# Substitutions in a nanobody designed against a Planctomycetota DUF3168 protein

The target was the DUF3168 domain-containing protein from a Planctomycetota bacterium.

Target sequence: MATTAEIADAVVAVLASVPGPIPVQAGRSWLPLADLTEMEALRVTVVPAGRTIAPAARDLLVHDHRIEIAVQQRLTSDAATDLDPLEALVERLALHLAHTPLVITGLSWVGAEHAPLVAHEHLNELRQFTSLLVVTYRSWETR

Starting nanobody (VHH), numbered sequentially along the chain rather than by an antibody scheme: QVQLQESGGGLVQPGGSLRLSCAASGTISYINAEGWYRQAPGKERELVASIIGEVVTYYAESVEGRFTISRDNVKNTLYLQMNSLKPEDTAMYYCRDFNTGSWGQGTQVTVSS

Predicted structure:
């Protein structure tokens, strides 16, 4: 059965094929960077953020794997023309993952959550675009 | 609508530690986004630390390595662990919910020799 970190690596691989004008160079990490000087370029960080385990049946456990995808870039201006392509990119990441199965057998897509679209406090206080996707994959384990 | 209440402030000697808590009640979004601000006398309120989701964190340079933000999703409580406190950390500390823009009432932290 795949680990949450292996699932995160498979997500990185799928994100490498996201269509669009902005190439995506995603990396896997346990912690996304918060240093504003290192975010002058677009950063897409895939984080294995959690796993829950619950009974599904007498001899069956369900594992829900939480994968966080942080999209961060320091802004050189506050113009909407800088923000709109980044928001569109995050939407393309979400849709691409929804339509592209991971190369790991025995997983089910559960869904994705994307809110807030932009962390306004980071925008206002740090002049930084910050957006978070949370995707959940499900696996099963017989006891 | 979210209501926020801070606690855990107080008077402490330099080098000491405190843990601030921010208890949240009301409607909570699926992605938690929260932060700690502080305001020293005569200064503007500044962002000290934030957490978005489970792991996306930010720390102001002045507190990096000394402060740790965390969240207990069962208790709906945001924490700020403050270690190696300095007199410059003396301020009123506020939590904020980024989804609603709500503020707590603040808790005073005083670091004096």
């Amino acid at each position: 059965m795949a680990t949450t970190a292996e699932i995160a690596d498979a997500v990185v691989a799928v994100l490498a094929s996201v269509p669009g004008p902005i190439p995506v160079q995603a990396g896997r990490s346990w912690l996304p960077l918060a240093d504003l000087t290192e975010m002058e370029a677009l950063r897409v960080t895939v984080v294995p953020a959690g796993r829950t385990i619950a009974p599904a049946a007498r001899d069956l456990l369900v594992h829900d794997h939480r994968i966080e995808i942080a999209v961060q870039q320091r802004l050189t201006s506050d113009a909407a023309t800088d923000l709109d392509p980044l928001e569109a990119l995050v939407e393309r990441l979400a849709l691409h993952l929804a339509h592209t199965p991971l190369v790991i057998t025995g997983l089910s897509w559960v869904g994705a959550e994307h809110a807030p679209l932009v962390a306004h406090e980071h925008l206002n206080e740090l002049r930084q675009f910050t957006s978070l996707l949370v995707v959940t994959y499900r696996s099963w384990e017989t006891r | 609508q979210v209501q926020l209440q801070e606690s855990g402030g107080g008077l402490v000697q330099p080098g000491g530690s405190l843990r601030l808590s921010c208890a949240a009640s009301g409607t909570i979004s699926y992605i938690n986004a929260e932060g700690w601000y502080r305001q020293a006398p005569g200064k503007e309120r500044e962002l000290v630390a934030s957490i978005i989701g489970e792991v996306v964190t930010y720390y102001a340079e002045s507190v990096e390595g000394r402060f740790t933000i965390s969240r207990d999703n069962v208790k709906n409580t945001l924490y700020l662990q403050m270690n190696s406190l300095k007199p410059e950390d003396t301020a009123m500390y506020y939590c904020r919910d980024f989804n609603t823009g709500s503020w707590g009432q603040g808790t005073q932290v005083t670091v004096s020799s």

Every structure and binding outcome described here was a computational prediction, and none came from an experiment.

## The CDR2 flank and CDR3

The substitution T57I, in CDR2 of the binder, was predicted to be beneficial. Thr57 had only grazed Ala34 in a target loop, and Ile57 did the same. The gains appeared elsewhere, as binder Tyr37 came to rest against target Glu125, binder Val55 against Glu68 and binder Arg96 against Glu121. Isoleucine keeps the β-branched shape of threonine but is larger and has no hydroxyl group. It may have shifted how the nanobody sat on the target, although its own contacts did not explain the improvement. This mutant became the parent sequence, the design on which further substitutions were made.

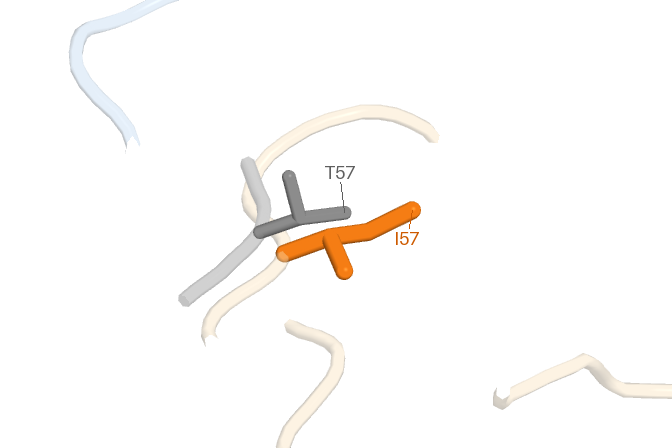
Close-up of T57I, with the old side chain in gray and the new one in orange; target residues, blue in close-ups, are too distant to be drawn here. Dashes in these pictures mark polar contacts in a single prediction; the text counts only contacts that most of the models share.

R96I, in CDR3, was predicted to be strongly deleterious. In the parent sequence, binder Arg96 lay against Glu121 of a target helix and formed a salt bridge with it. The mutant could not be placed on the target with confidence. Isoleucine has neither the reach nor the positive charge of arginine, so the result suggested that pairing with this glutamate helped to anchor the complex. Arg96 was kept.

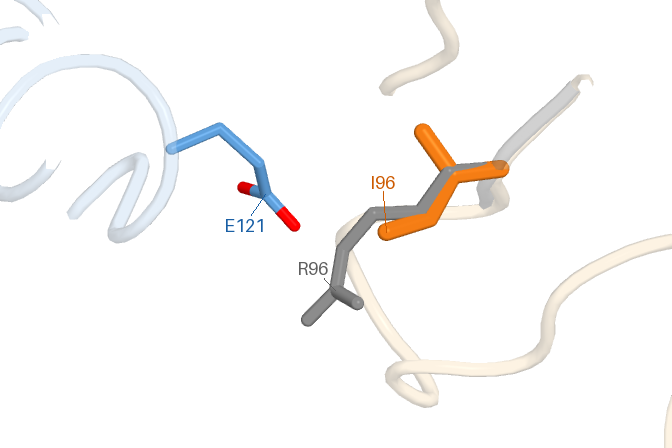
R96I superimposed on the pose of the parent sequence, with target Glu121.

The prediction for N99V, also in CDR3, was neutral. Binder Asn99 had made only marginal contact with target Ala115 and Pro116, and Val99 made no consistent contact at all. Exchanging a polar amide for a small hydrophobic group probably mattered little because neither contributed much to the interface. The substitution was not carried forward.

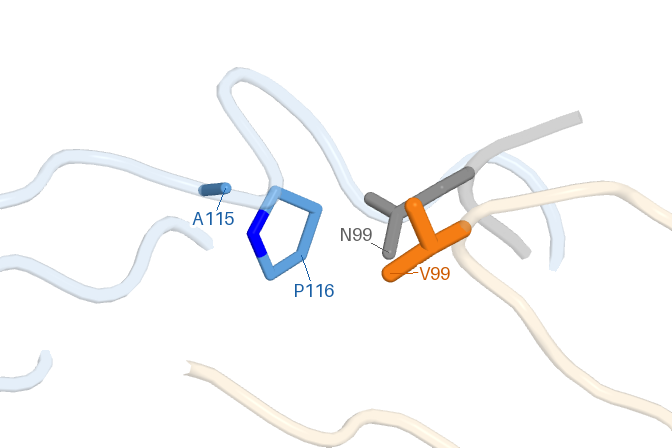
N99V beside target Ala115 and Pro116.

## CDR2 against the target strands

In CDR2, I52D was predicted to be highly deleterious. Binder Ile52 had packed against Leu132 on a target strand, whereas the aspartate mutant yielded no reliable binding arrangement. A carboxylate is costly to remove from water, and a leucine offers it no compensating charge or hydrogen bond. The likely cause was therefore a charged group placed at a hydrophobic contact. The parent sequence was unchanged.

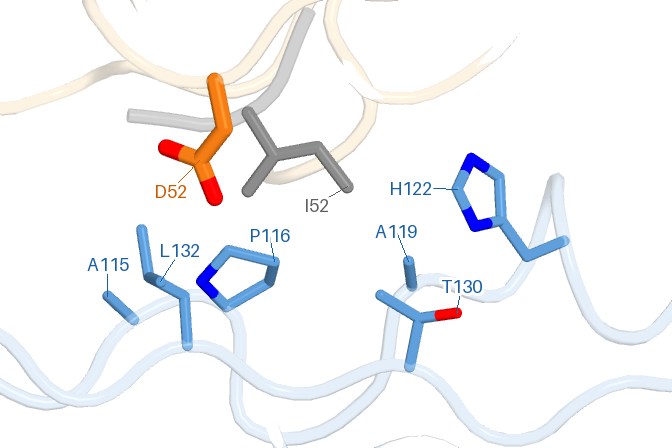
I52D overlaid on the parent pose, among target Ala115, Pro116, Ala119, His122, Thr130 and Leu132.

G53R, at the next CDR2 position, was predicted to be strongly deleterious as well. Binder Gly53 had sat at the edge of contact with target Arg66, Glu68 and Leu132, and with arginine there the model no longer settled on a convincing complex. Although arginine could in principle pair with Glu68, its bulk may not have fitted so close to the strands, and Arg66 may have repelled it. The loop may also have needed the backbone freedom of glycine. Gly53 was retained.

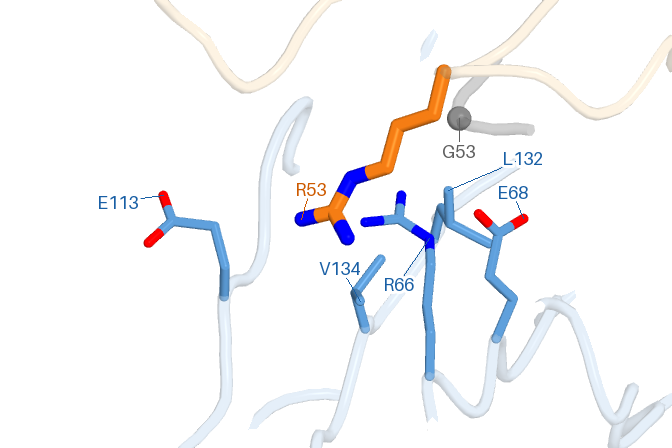
G53R superimposed on the parent pose, with target Arg66, Glu68, Glu113, Leu132 and Val134.

The substitution I52L was predicted to be neutral. Where binder Ile52 had rested on target Leu132, Leu52 rested on Pro116, and a hydrogen bond appeared between binder Tyr30 in CDR1 and target Arg66. Leucine has the same size as isoleucine but branches farther from the backbone, and it seemed to trade one nonpolar contact for another. Set beside the aspartate result, this pointed to a preference for hydrophobic character at the position. The parent sequence kept Ile52.

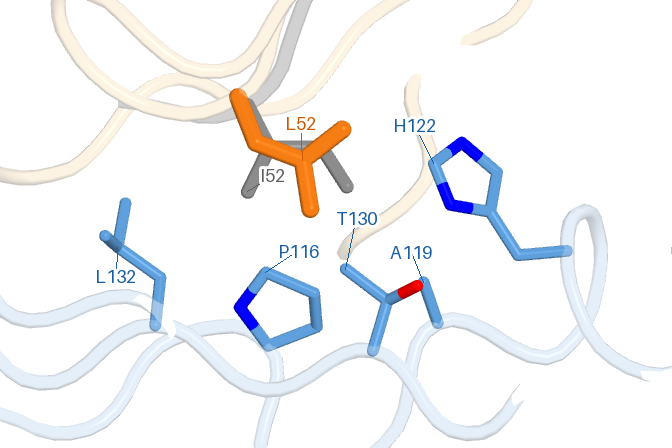
I52L with target Pro116, Ala119, His122, Thr130 and Leu132.

A beneficial effect was predicted for V55S in CDR2. Binder Val55 had packed against target Pro32, Val47 and Glu68 and had formed a backbone hydrogen bond with Glu68. Ser55 preserved that bond and the contacts with Pro32 and Val47, while its side chain now hydrogen-bonded to Glu68. A small hydroxyl-bearing residue plausibly suited the neighboring carboxylate better than the methyl groups of valine had. V55S joined T57I in the parent sequence.

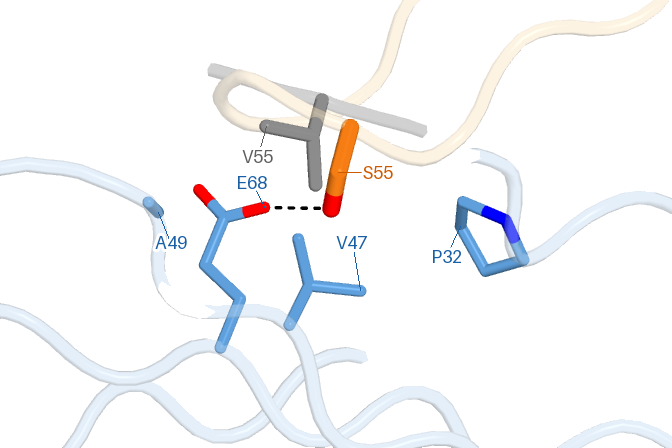
V55S with target Pro32, Val47, Ala49 and Glu68.

## The target helix and the flanks of CDR2

F98Y, in CDR3, was predicted to be strongly deleterious. Binder Tyr98 lay against target Glu121 just as Phe98 had, but contacts shifted elsewhere. Binder Tyr37 gained a hydrogen bond to target Glu125, binder Leu47 moved from Glu125 to Leu126, and binder Ile52 reached His122, while binder Ile31 lost its contact with Val134. The added hydroxyl may have been hard to accommodate beside the helix, but these mixed changes did not account for so large a penalty. Phe98 stayed in place.

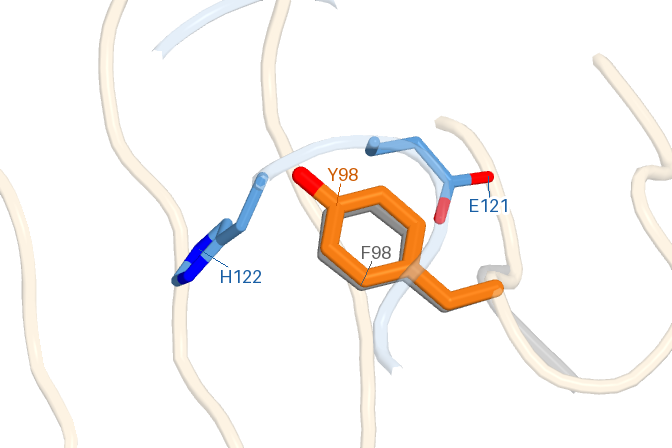
F98Y next to target Glu121 and His122.

The CDR2 mutant I57P also had a severely deleterious predicted effect. In the current parent sequence, binder Ile57 had no persistent contact with the target, yet with proline the complex could not be modelled confidently. Proline restricts the backbone and removes an amide hydrogen, unlike the threonine and isoleucine that had both been accommodated here. It probably distorted the segment that presented binder Val56 to target Pro32 and binder Tyr58 to target Leu126. The mutant was discarded.

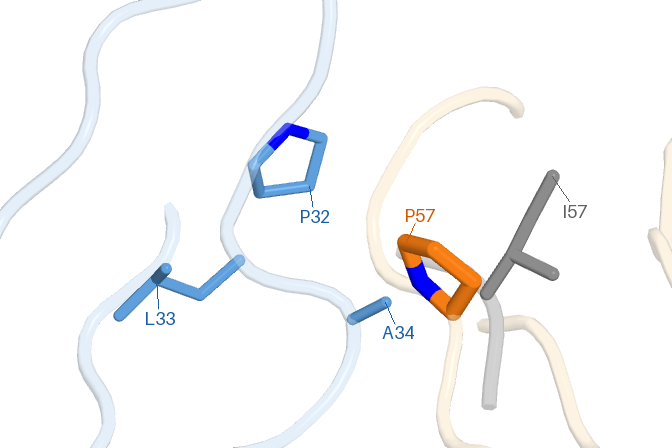
I57P with target Pro32, Leu33 and Ala34.

I52L, made again in the parent sequence that now carried Ser55, was predicted to be beneficial. In this background, binder Ile52 touched both target Pro116 and Leu132, whereas Leu52 packed only against Pro116, so the contacts alone did not explain the gain. The two backgrounds in which leucine had been tried differed only by V55S. Serine may therefore have seated CDR2 in a way that better suited the shape of leucine, an indication that a neutral result in one sequence need not hold in another. I52L was added to the parent sequence.

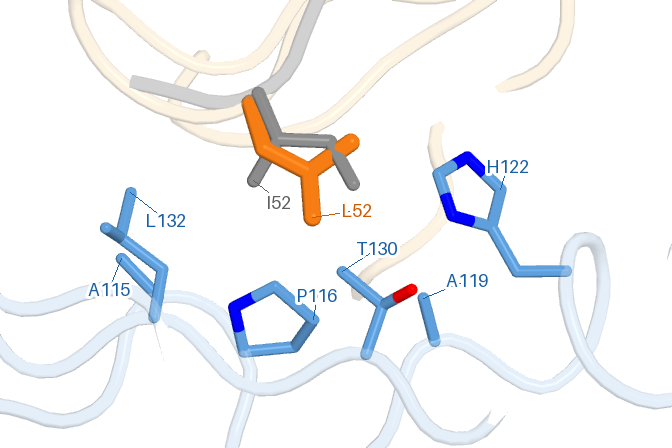
I52L among target Ala115, Pro116, Ala119, His122, Thr130 and Leu132.

S50N, at the start of CDR2, was predicted to be highly deleterious. Binder Ser50 had formed a hydrogen bond with target His122. Asn50 kept a bond to that histidine and extended to Glu121, both touching it and hydrogen-bonding to it. At the same time, binder Arg96 lost its salt bridge and its packing with Glu121. The longer amide appeared to compete with the arginine for this glutamate, giving a local gain at the expense of a more valuable charged pair. Ser50 was kept.

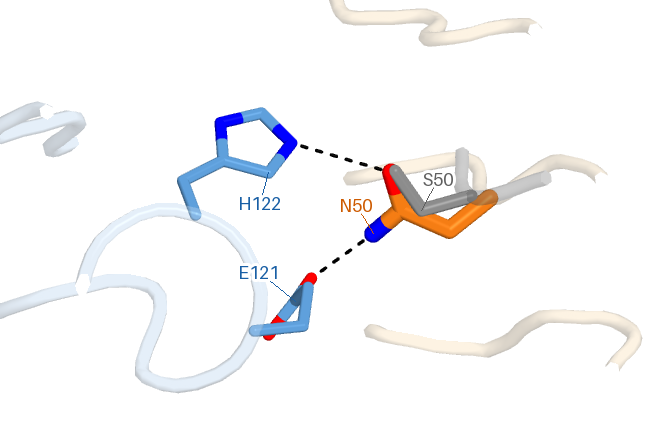
S50N beside target Glu121 and His122.

## The CDR2 turn and target Glu68

The prediction for E54G was deleterious. Binder Glu54 had lain across Ala49, Arg66 and Glu68 on the target strands and had made a backbone hydrogen bond with Glu68. Gly54 retained only the backbone bond, and binder Tyr37 also lost contact with target Glu125. The glutamate side chain thus seemed to supply useful packing, perhaps helped by the positive charge of Arg66, and a second consecutive glycine may have loosened the turn. The substitution was not adopted.

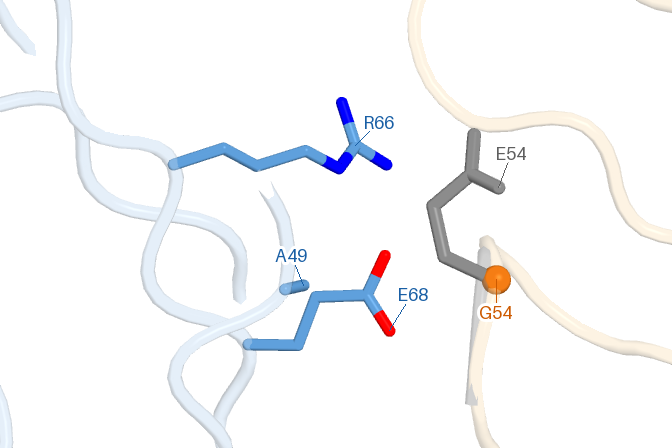
E54G with target Ala49, Arg66 and Glu68.

S55W was predicted to be strongly deleterious. Binder Ser55 had fitted against target Pro32 and Val47 while bonding to Glu68 through both backbone and side chain. No dependable placement emerged for the tryptophan mutant. Since valine had been accommodated and serine had been favored, the site was probably too confined for an indole ring, which would also have removed the hydroxyl that engaged Glu68. The parent sequence retained Ser55.

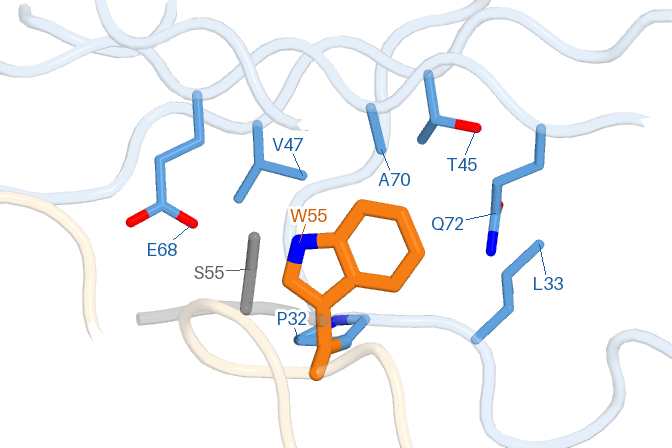
S55W with target Pro32, Leu33, Thr45, Val47, Glu68, Ala70 and Gln72.

A large deleterious effect was likewise predicted for G53Q. Binder Gly53 still only brushed target Arg66, Glu68 and Leu132, and glutamine left the position of the nanobody on the target uncertain. Because glutamine is uncharged, repulsion from Arg66 could not be the shared explanation for this result and that of G53R. Lack of room, or a backbone conformation that favored glycine, fitted both. Gly53 was again retained.

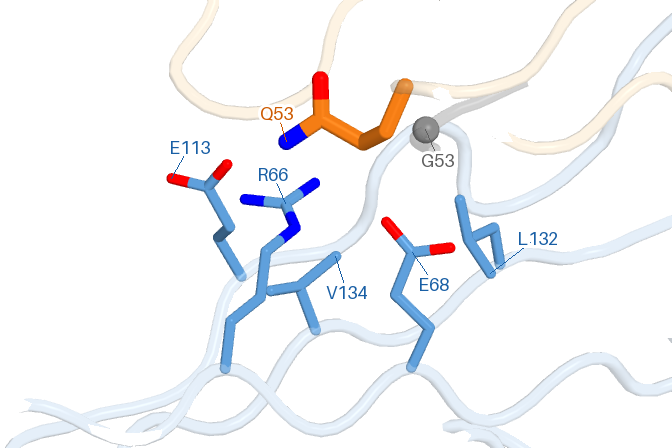
G53Q overlaid on the parent pose, with target Arg66, Glu68, Glu113, Leu132 and Val134.

## CDR1

N32W, in CDR1, was predicted to be deleterious. Neither Asn32 nor Trp32 of the binder held a stable contact with the target, but in the mutant binder Glu54 no longer packed against target Arg66. The bulky ring may have disturbed the neighboring CDR2 loop, although no direct contact established a cause. The parent sequence was left as it was.

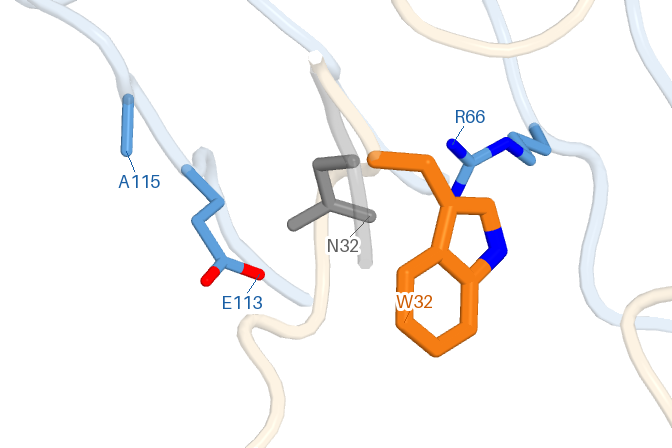
N32W with target Arg66, Glu113 and Ala115.

The adjacent substitution, A33R, was predicted to be severely deleterious. Binder Ala33 had only skimmed target Ala115 and Pro116. Arg33 packed against Pro116 and formed its own salt bridge with Glu121, and binder Leu52 gained contact with target Leu132. However, binder Arg96 lost both its packing and its salt bridge with Glu121, and the hydrogen bond from binder Ser50 to target His122 disappeared. As with S50N, a new partner for Glu121 seemed to displace the existing arrangement at the helix, and even a replacement salt bridge did not compensate. Ala33 was kept.

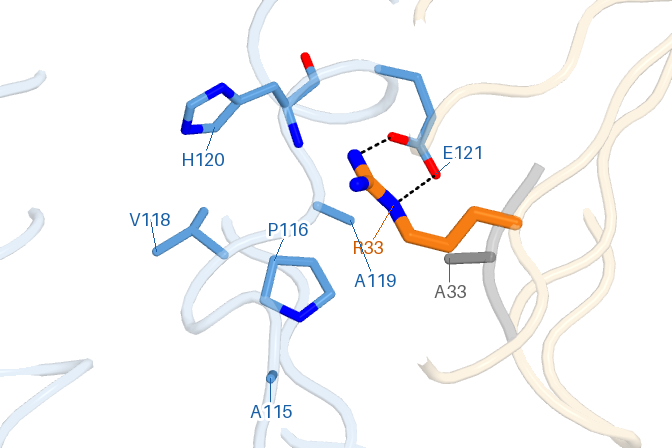
A33R with target Ala115, Pro116, Val118, Ala119, His120 and Glu121.

## The whole interface

The best design carried I52L, V55S and T57I, all in CDR2. Together they were predicted to be strongly beneficial relative to the starting nanobody, and the interface was modelled with confidence.

Final sequence: QVQLQESGGGLVQPGGSLRLSCAASGTISYINAEGWYRQAPGKERELVASILGESVIYYAESVEGRFTISRDNVKNTLYLQMNSLKPEDTAMYYCRDFNTGSWGQGTQVTVSS

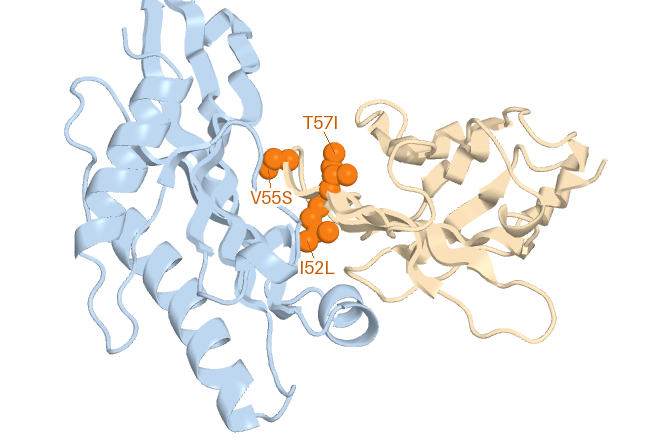
The whole final complex, with the target in pale blue, the binder in pale orange and the side chains that differ from the start as orange spheres.

The predictions favored a binder that engaged two regions of this target. At the helix, binder Arg96 formed a salt bridge with target Glu121, binder Phe98 lay against the same glutamate, and binder Ser50 hydrogen-bonded to target His122. The preferred side chains were thus a long positive one at 96, phenylalanine rather than tyrosine at 98, and a short polar one at 50. The binder's framework residues Tyr37 and Leu47 added packing against target Glu125, with Tyr37 also reaching Glu121, and binder Tyr58 covered target Leu126, although these positions were not varied.

At the target strands and the Pro32 loop, the predictions favored a closely fitting CDR2. It had a hydrophobic residue at 52, preferably leucine against target Pro116 once Ser55 was present, followed by glycine at 53. Glutamate at 54 spread over target Ala49, Arg66 and Glu68, and a small hydroxyl side chain at 55 bonded to Glu68, as did the backbone at both positions. Binder Val56 rested on target Pro32, and isoleucine was preferred at 57 despite having almost no direct contact.

The predictions disfavored a negative charge at binder position 52, long or bulky side chains at 53 and 55, removal of the side chain at 54, proline at 57 and tryptophan at 32. They also weighed heavily against replacing Arg96 with isoleucine or giving it a rival for target Glu121 from position 33 or 50, even when the new residue made plausible contacts of its own.